The target is an HTH marR-type domain-containing protein.

Target sequence: MNDTRHTLNELLVDLFNYILLIEEKNLRDQGVSLSMTEVHILEAIDKSESKMMSAIAKRLMVTQGTLTVSASKLVKKGYVERVKDERDKRIVRLQLTDRAVHVLEVHNDFHAKMIDKLLNELELDKEQELIQSLRNLMDFFKSHY

Starting binder sequence: SEAFKKAFRFNYFADLIIEIGAKIEDEKKLDKFLDIMASLLLAWAGNPDPTDEEVDRLARSMRAGVDELRRQ

The two are predicted to dock like this:
Amino acid sequence: MNDTRHTLNELLVDLFNYILLIEEKNLRDQGVSLSMTEVHILEAIDKSESKMMSAIAKRLMVTQGTLTVSASKLVKKGYVERVKDERDKRIVRLQLTDRAVHVLEVHNDFHAKMIDKLLNELELDKEQELIQSLRNLMDFFKSHY
Amino acid sequence: SEAFKKAFRFNYFADLIIEIGAKIEDEKKLDKFLDIMASLLLAWAGNPDPTDEEVDRLARSMRAGVDELRRQ
Repeated sequence: MNDTRHTLNELLVDLFNYILLIEEKNLRDQGVSLSMTEVHILEAIDKSESKMMSAIAKRLMVTQGTLTVSASKLVKKGYVERVKDERDKRIVRLQLTDRAVHVLEVHNDFHAKMIDKLLNELELDKEQELIQSLRNLMDFFKSHY
Repeated sequence: SEAFKKAFRFNYFADLIIEIGAKIEDEKKLDKFLDIMASLLLAWAGNPDPTDEEVDRLARSMRAGVDELRRQ
């Protein structure tokens, strides 16, 4: 007899990975060819008050060097601009373009709907009912992928 | 790098769990949800047999995130 807990872990691993694929597919369906990692960077820029490279890198838990490489790609794609500080030109800030703001709006709308679907479909009272709700969610996402 | 992608995925799903949890009104269901999700998130991240202490620490961290999100 299969371990219910082991089965639950496998379903959740698959669900988490599938969620990323579905969110990327939504972006592609809207004409956006960004990975979820790239969208995450745009969100970190949006949420940062200072917009400084150091602050954004800290929020992302990456080195400034890693962020610099990723930001350069987003600049070339037209999603991010580098802006030098008026008082200290050694300070570089990142700014979202209108195109990036639109991407975040599209993503946030889909993300909110996905959260609502997950909340409405998950059953938390018994492990077997939770397993079945996870299977139902997987089947739903597969049919719409 | 692989380390960056793994950290991103972990944080992404932790935030997803917090967002769902912030919408769960029943406190007993919220606590159960966070316990289940903490164990599963650690297994997903490559720790398939986390200690009770590791699970509890992550669940408490996510509960703090839920409480913060509810205040907004």

Every structure and binding outcome described here is a computational prediction, not a measurement.

## Variant 1: F4L

The F4L variant is predicted to bind about as well as the starting design, so F4 stays. On the binder's first helix, F4 rests against target T37 and V62. Leucine keeps both contacts and adds target I41, which suggests that another sizeable hydrophobic side chain can stand in for the ring.

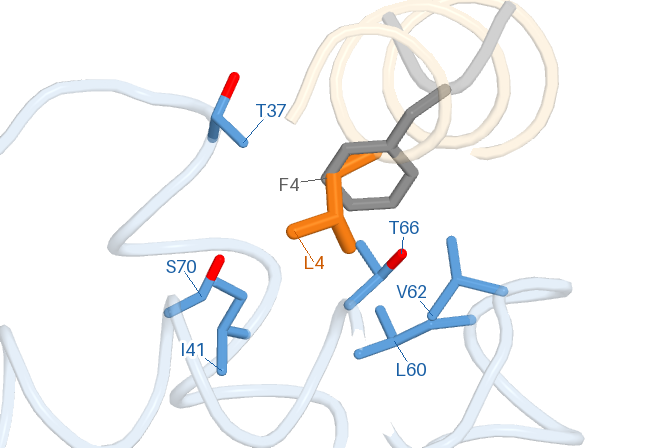
F4L near target T37, I41 and V62, with the old side chain gray, the new one orange and target residues blue. In every panel, a dashed line is a polar contact in that particular model; the description keeps to bonds found in a majority of the models.

## Variant 2: I17K

In predicted binding, I17K makes the binder inferior to the starting design. Binder I17, in helix 1, only grazes target F16. The lysine variant cannot be placed reliably on the target, so there are no new contacts to read, though a charge may be unwelcome in these nonpolar surroundings.

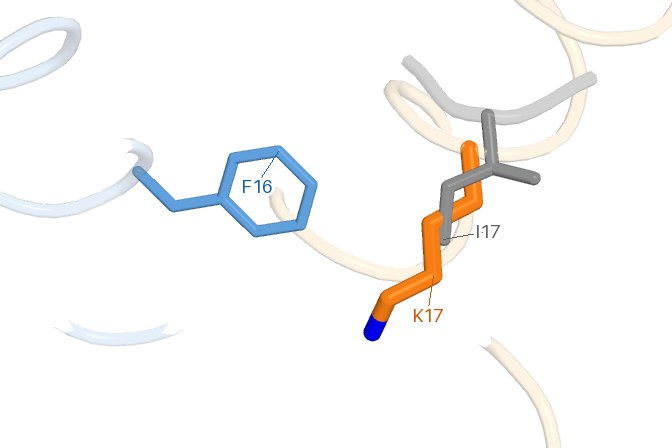
I17K beside target F16.

## Variant 3: I17W

The I17W variant seems, by prediction, to bind about as strongly as the starting design. Tryptophan makes fuller contact with target F16, but binder M37 loses its contact with target L12. The two changes may cancel, and I17 stays.

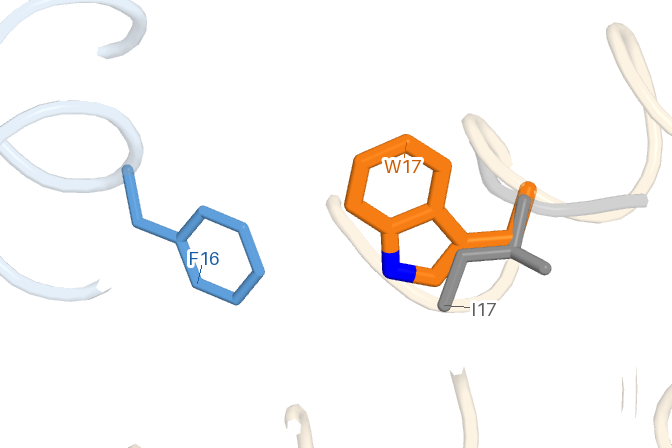
I17W beside target F16.

## Variant 4: K23W

As modelled, K23W renders the binder less sticky than the starting design. Binder K23, in helix 1, lies against target I115 and L119, presumably using the hydrocarbon part of its side chain. Tryptophan may be too bulky here, but the variant gives no trustworthy complex in which to check that.

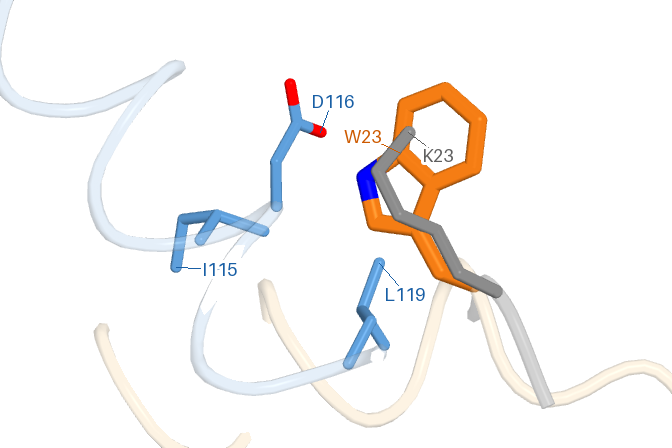
K23W near target I115, D116 and L119.

## Variant 5: A43S

The A43S variant and the starting design are expected to bind about equally. Binder A43, in helix 2, just brushes target N9. Serine forms a hydrogen bond there, and binder F4 picks up target T66, but the additions bring no clear advantage and A43 stays.

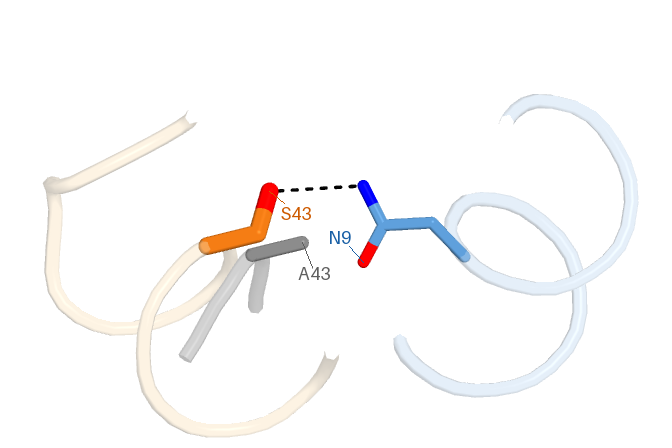
A43S beside target N9.

## Variant 6: F8V

The F8V variant is a stronger predicted binder than the starting design and becomes the best design so far. In helix 1, F8 touches target L20, M36, T37 and H40, while valine keeps only the last two. Meanwhile, binder F4 trades target T37 for T66 and S70, and binder N11 gains a hydrogen bond to target H40. The smaller side chain may let the helix settle more favorably.

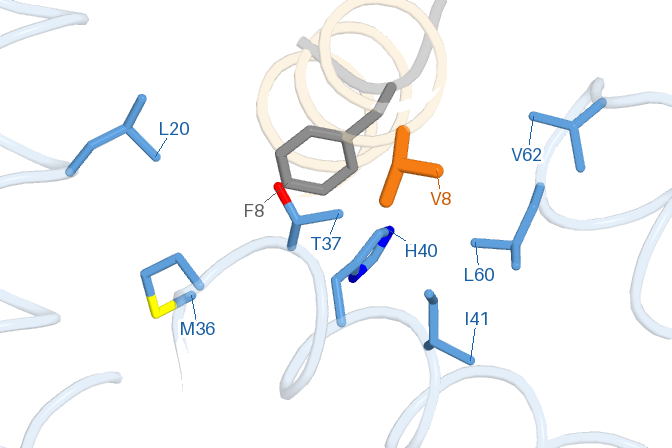
F8V among target L20, M36, T37 and H40.

## Variant 7: Y12F

In computed binding, Y12F leaves the binder inferior to the best design so far. Binder Y12, in helix 1, hydrogen bonds to target E23 and H111. Phenylalanine still touches both but lacks the hydroxyl, and the hydrogen bonds disappear. New salt bridges from binder D15 and E19 to target K47 apparently cannot compensate.

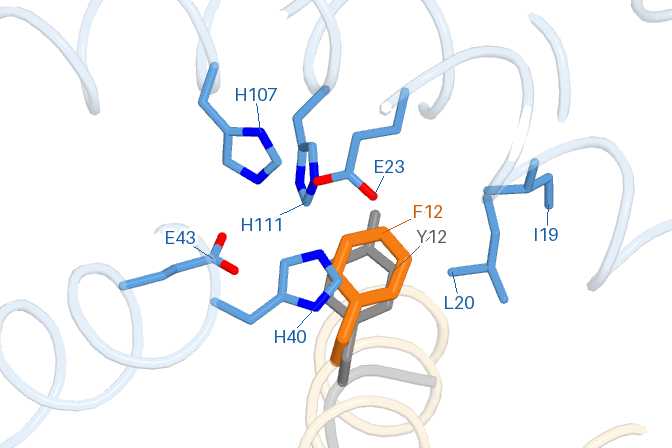
Y12F among target L20, E23, H40 and H111.

## Variant 8: F4V

The F4V variant is predicted to bind less strongly than the best design so far. With V8 in place, binder F4 spans target I41, V62, T66, L67 and S70. Valine reaches only T66, so it is probably too short for this largely nonpolar patch.

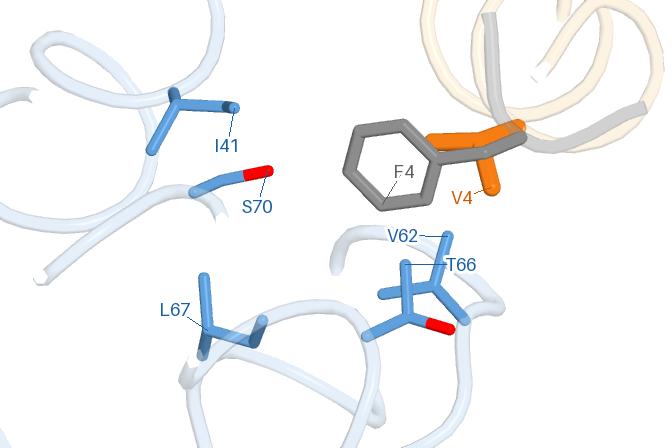
F4V near target I41, V62, T66, L67 and S70.

## Variant 9: N11H

As modelled, N11H makes the binder less sticky than the best design so far. Binder N11, in helix 1, hydrogen bonds to target H40 and the backbone of R59 while touching L60. Histidine keeps the latter two contacts and adds a bond to the R59 side chain, but loses H40. Binder Y12 also loses its backbone bond to target H40, hinting that the larger ring disturbs the local fit.

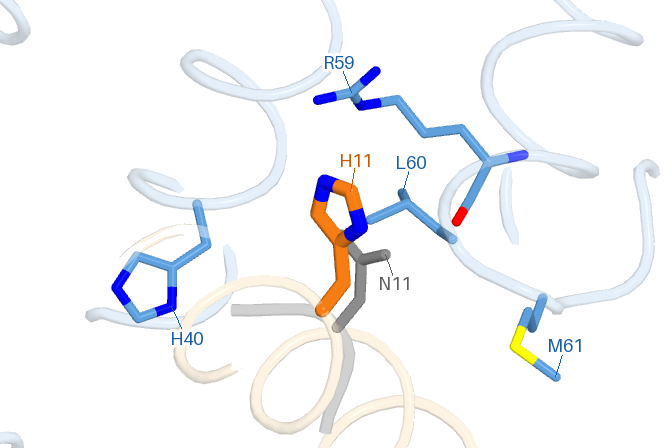
N11H near target H40, R59 and L60.

## Variant 10: K32H

The K32H variant is expected to bind worse than the best design so far. From helix 2, binder K32 hydrogen bonds to the backbone of target loop residues L124 and D125. Histidine rests against L124 and keeps that bond but misses D125. Lysine's reach and flexibility probably suit this loop better.

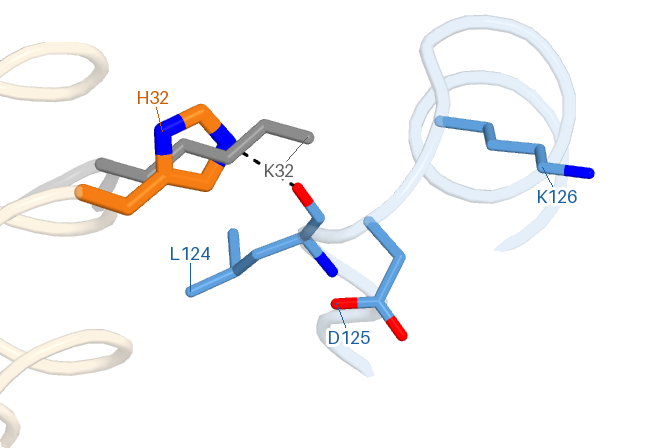
K32H beside target L124, D125 and K126.

## Variant 11: A43L

The A43L variant is a weaker predicted binder than the best design so far. Alanine lightly touches target N9 and V13, whereas leucine, despite its size, only grazes N9. On the other helix, binder N11 and Y12 lose hydrogen bonds to target H40. The extra bulk may shift the binder, though the local contacts explain little.

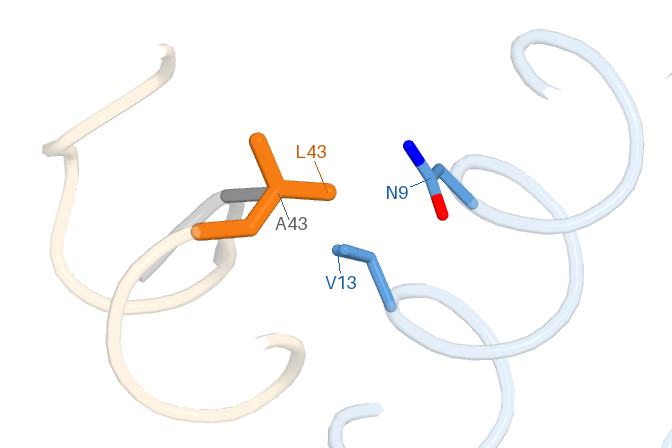
A43L near target N9 and V13.

## Variant 12: K23V

In predicted binding, K23V makes the binder far inferior to the best design so far. Valine keeps target L119 but loses I115, and binder Y12 loses target L20 and M36. Since tryptophan also fares poorly, a long, slender side chain seems to fit best, although these contacts do not fully account for so large a drop.

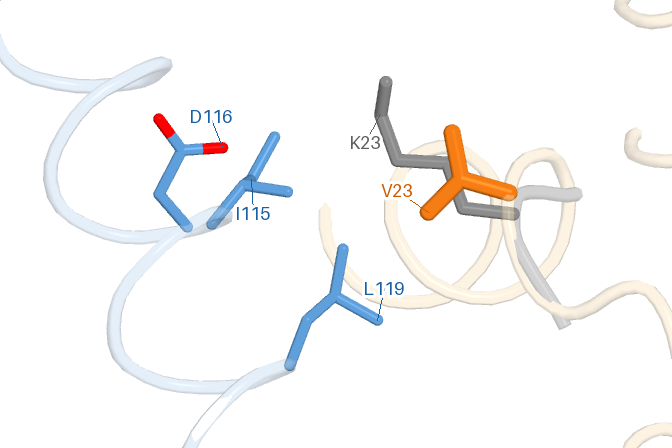
K23V near target I115, D116 and L119.

## Variant 13: Y12N

The Y12N variant is computed to bind far less strongly than the best design so far. Besides its hydrogen bonds, tyrosine nestles against target L20, M36, H40 and H111. No dependable binding arrangement emerges with asparagine, which likely has neither the surface to fill this site nor the length to reach the same polar partners.

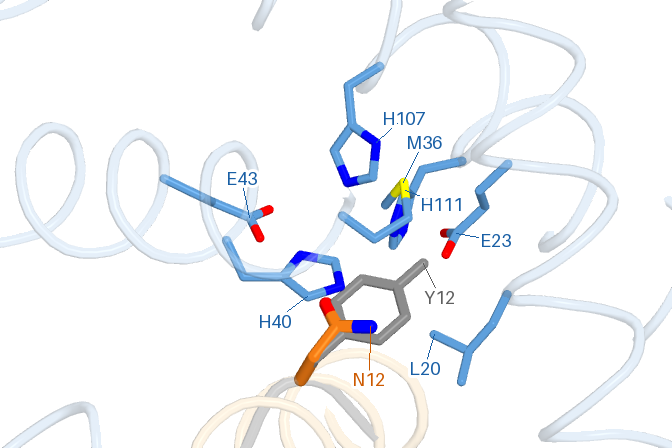
Y12N among target L20, E23, M36, H40 and H111.

## Variant 14: R9H

As modelled, R9H renders the binder stickier than the best design so far, and it is carried forward with F8V. Binder R9, in helix 1, touches target L20 and hydrogen bonds to T37. Histidine keeps both, adding contact with target M36 and a hydrogen bond to H40, so a compact polar side chain seems to fit well. Binder N11 loses its own bond to target H40, suggesting that this particular bond is dispensable here.

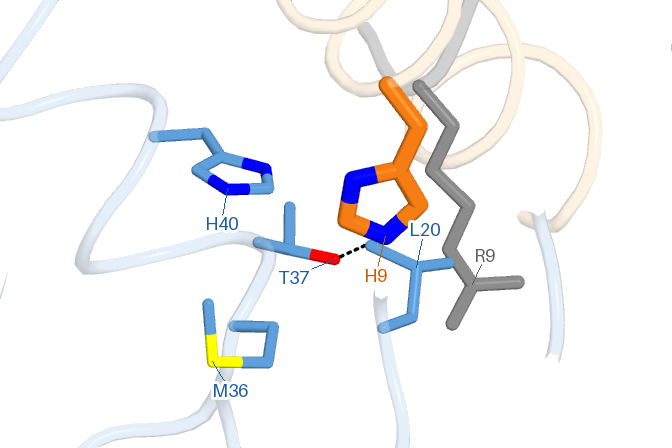
R9H among target L20, M36, T37 and H40.

## Variant 15: F4H

The F4H variant is expected to bind far worse than the best design so far. Histidine keeps target V62 and T66 and hydrogen bonds to S70, but gives up I41 and L67. With leucine tolerated earlier and valine not, the position appears to need both size and hydrophobicity.

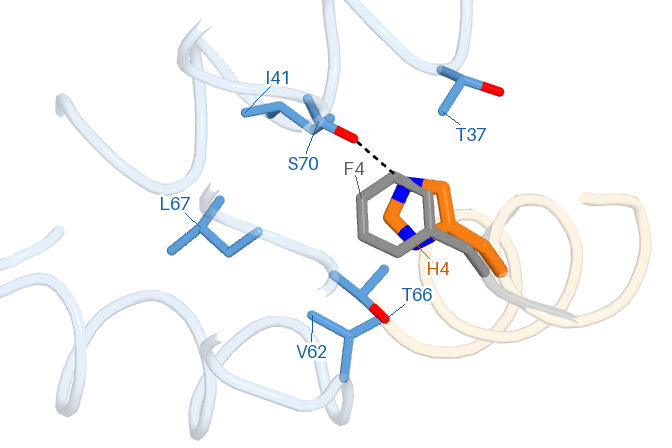
F4H near target I41, V62, T66, L67 and S70.

## Variant 16: L40A

The L40A variant is a far stronger predicted binder than the best design so far, and the substitution is kept. In helix 2, L40 lies against target N9, L12 and F16. Alanine drops F16, retains L12 and makes a backbone hydrogen bond to N9. Binder M37 and W44 gain contacts with target L12 and V13, respectively, and binder K32 bonds to the backbone of target D125. Removing bulk plausibly lets the whole helix sit more snugly.

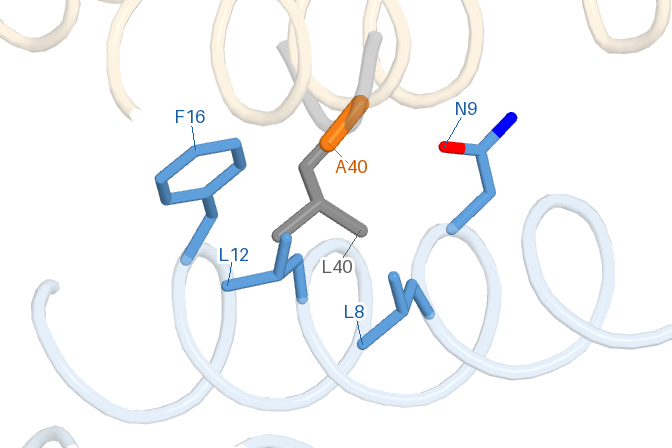
L40A near target L8, N9, L12 and F16.

## Variant 17: H9N

In computed binding, H9N leaves the binder on par with the best design so far, so H9 stays. Asparagine keeps the contact with target L20 and the hydrogen bond to H40, but loses M36 and T37. That H40 bond, shared with histidine and absent with arginine, may be what matters most here.

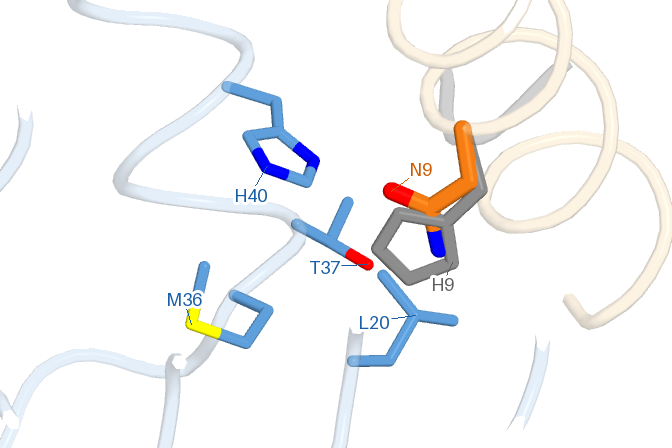
H9N among target L20, M36, T37 and H40.

## What the target wants

The best design overall combines F8V, R9H and L40A. It has a confidently modelled interface and is predicted to bind far better than the starting design.

Final binder sequence: SEAFKKAVHFNYFADLIIEIGAKIEDEKKLDKFLDIMASALLAWAGNPDPTDEEVDRLARSMRAGVDELRRQ

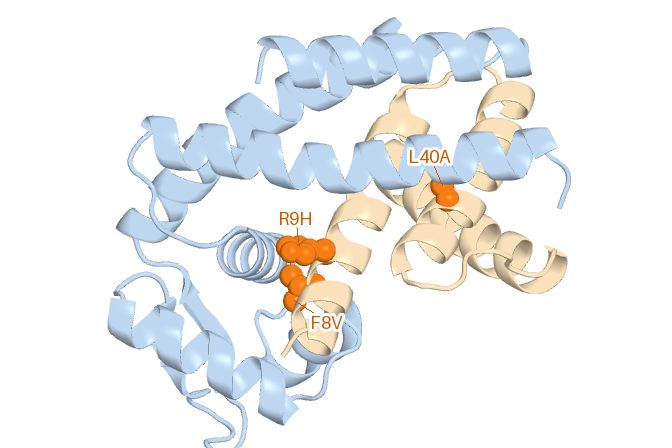
The final complex, with the target pale blue, the binder pale orange and the substituted side chains V8, H9 and A40 as orange spheres.

On binder helix 1, the predictions favor a large hydrophobic residue at position 4 against target I41, V62 and L67, and tyrosine at 12 for both packing and hydrogen bonds to target E23 and H111. Position 9 does best with a compact polar side chain that bonds to target H40, and position 11 prefers asparagine to histidine. Lysine is favored at 23, along target I115 and L119, and at 32 on helix 2, where it reaches the target's loop backbone.

The predictions also favor modest side chains at several binder positions: valine at 8, alanine at 40, and alanine or serine at 43. They argue against bulk at those sites, a short or polar residue at 4, lysine at 17, and the tested replacements for Y12, K23 and K32.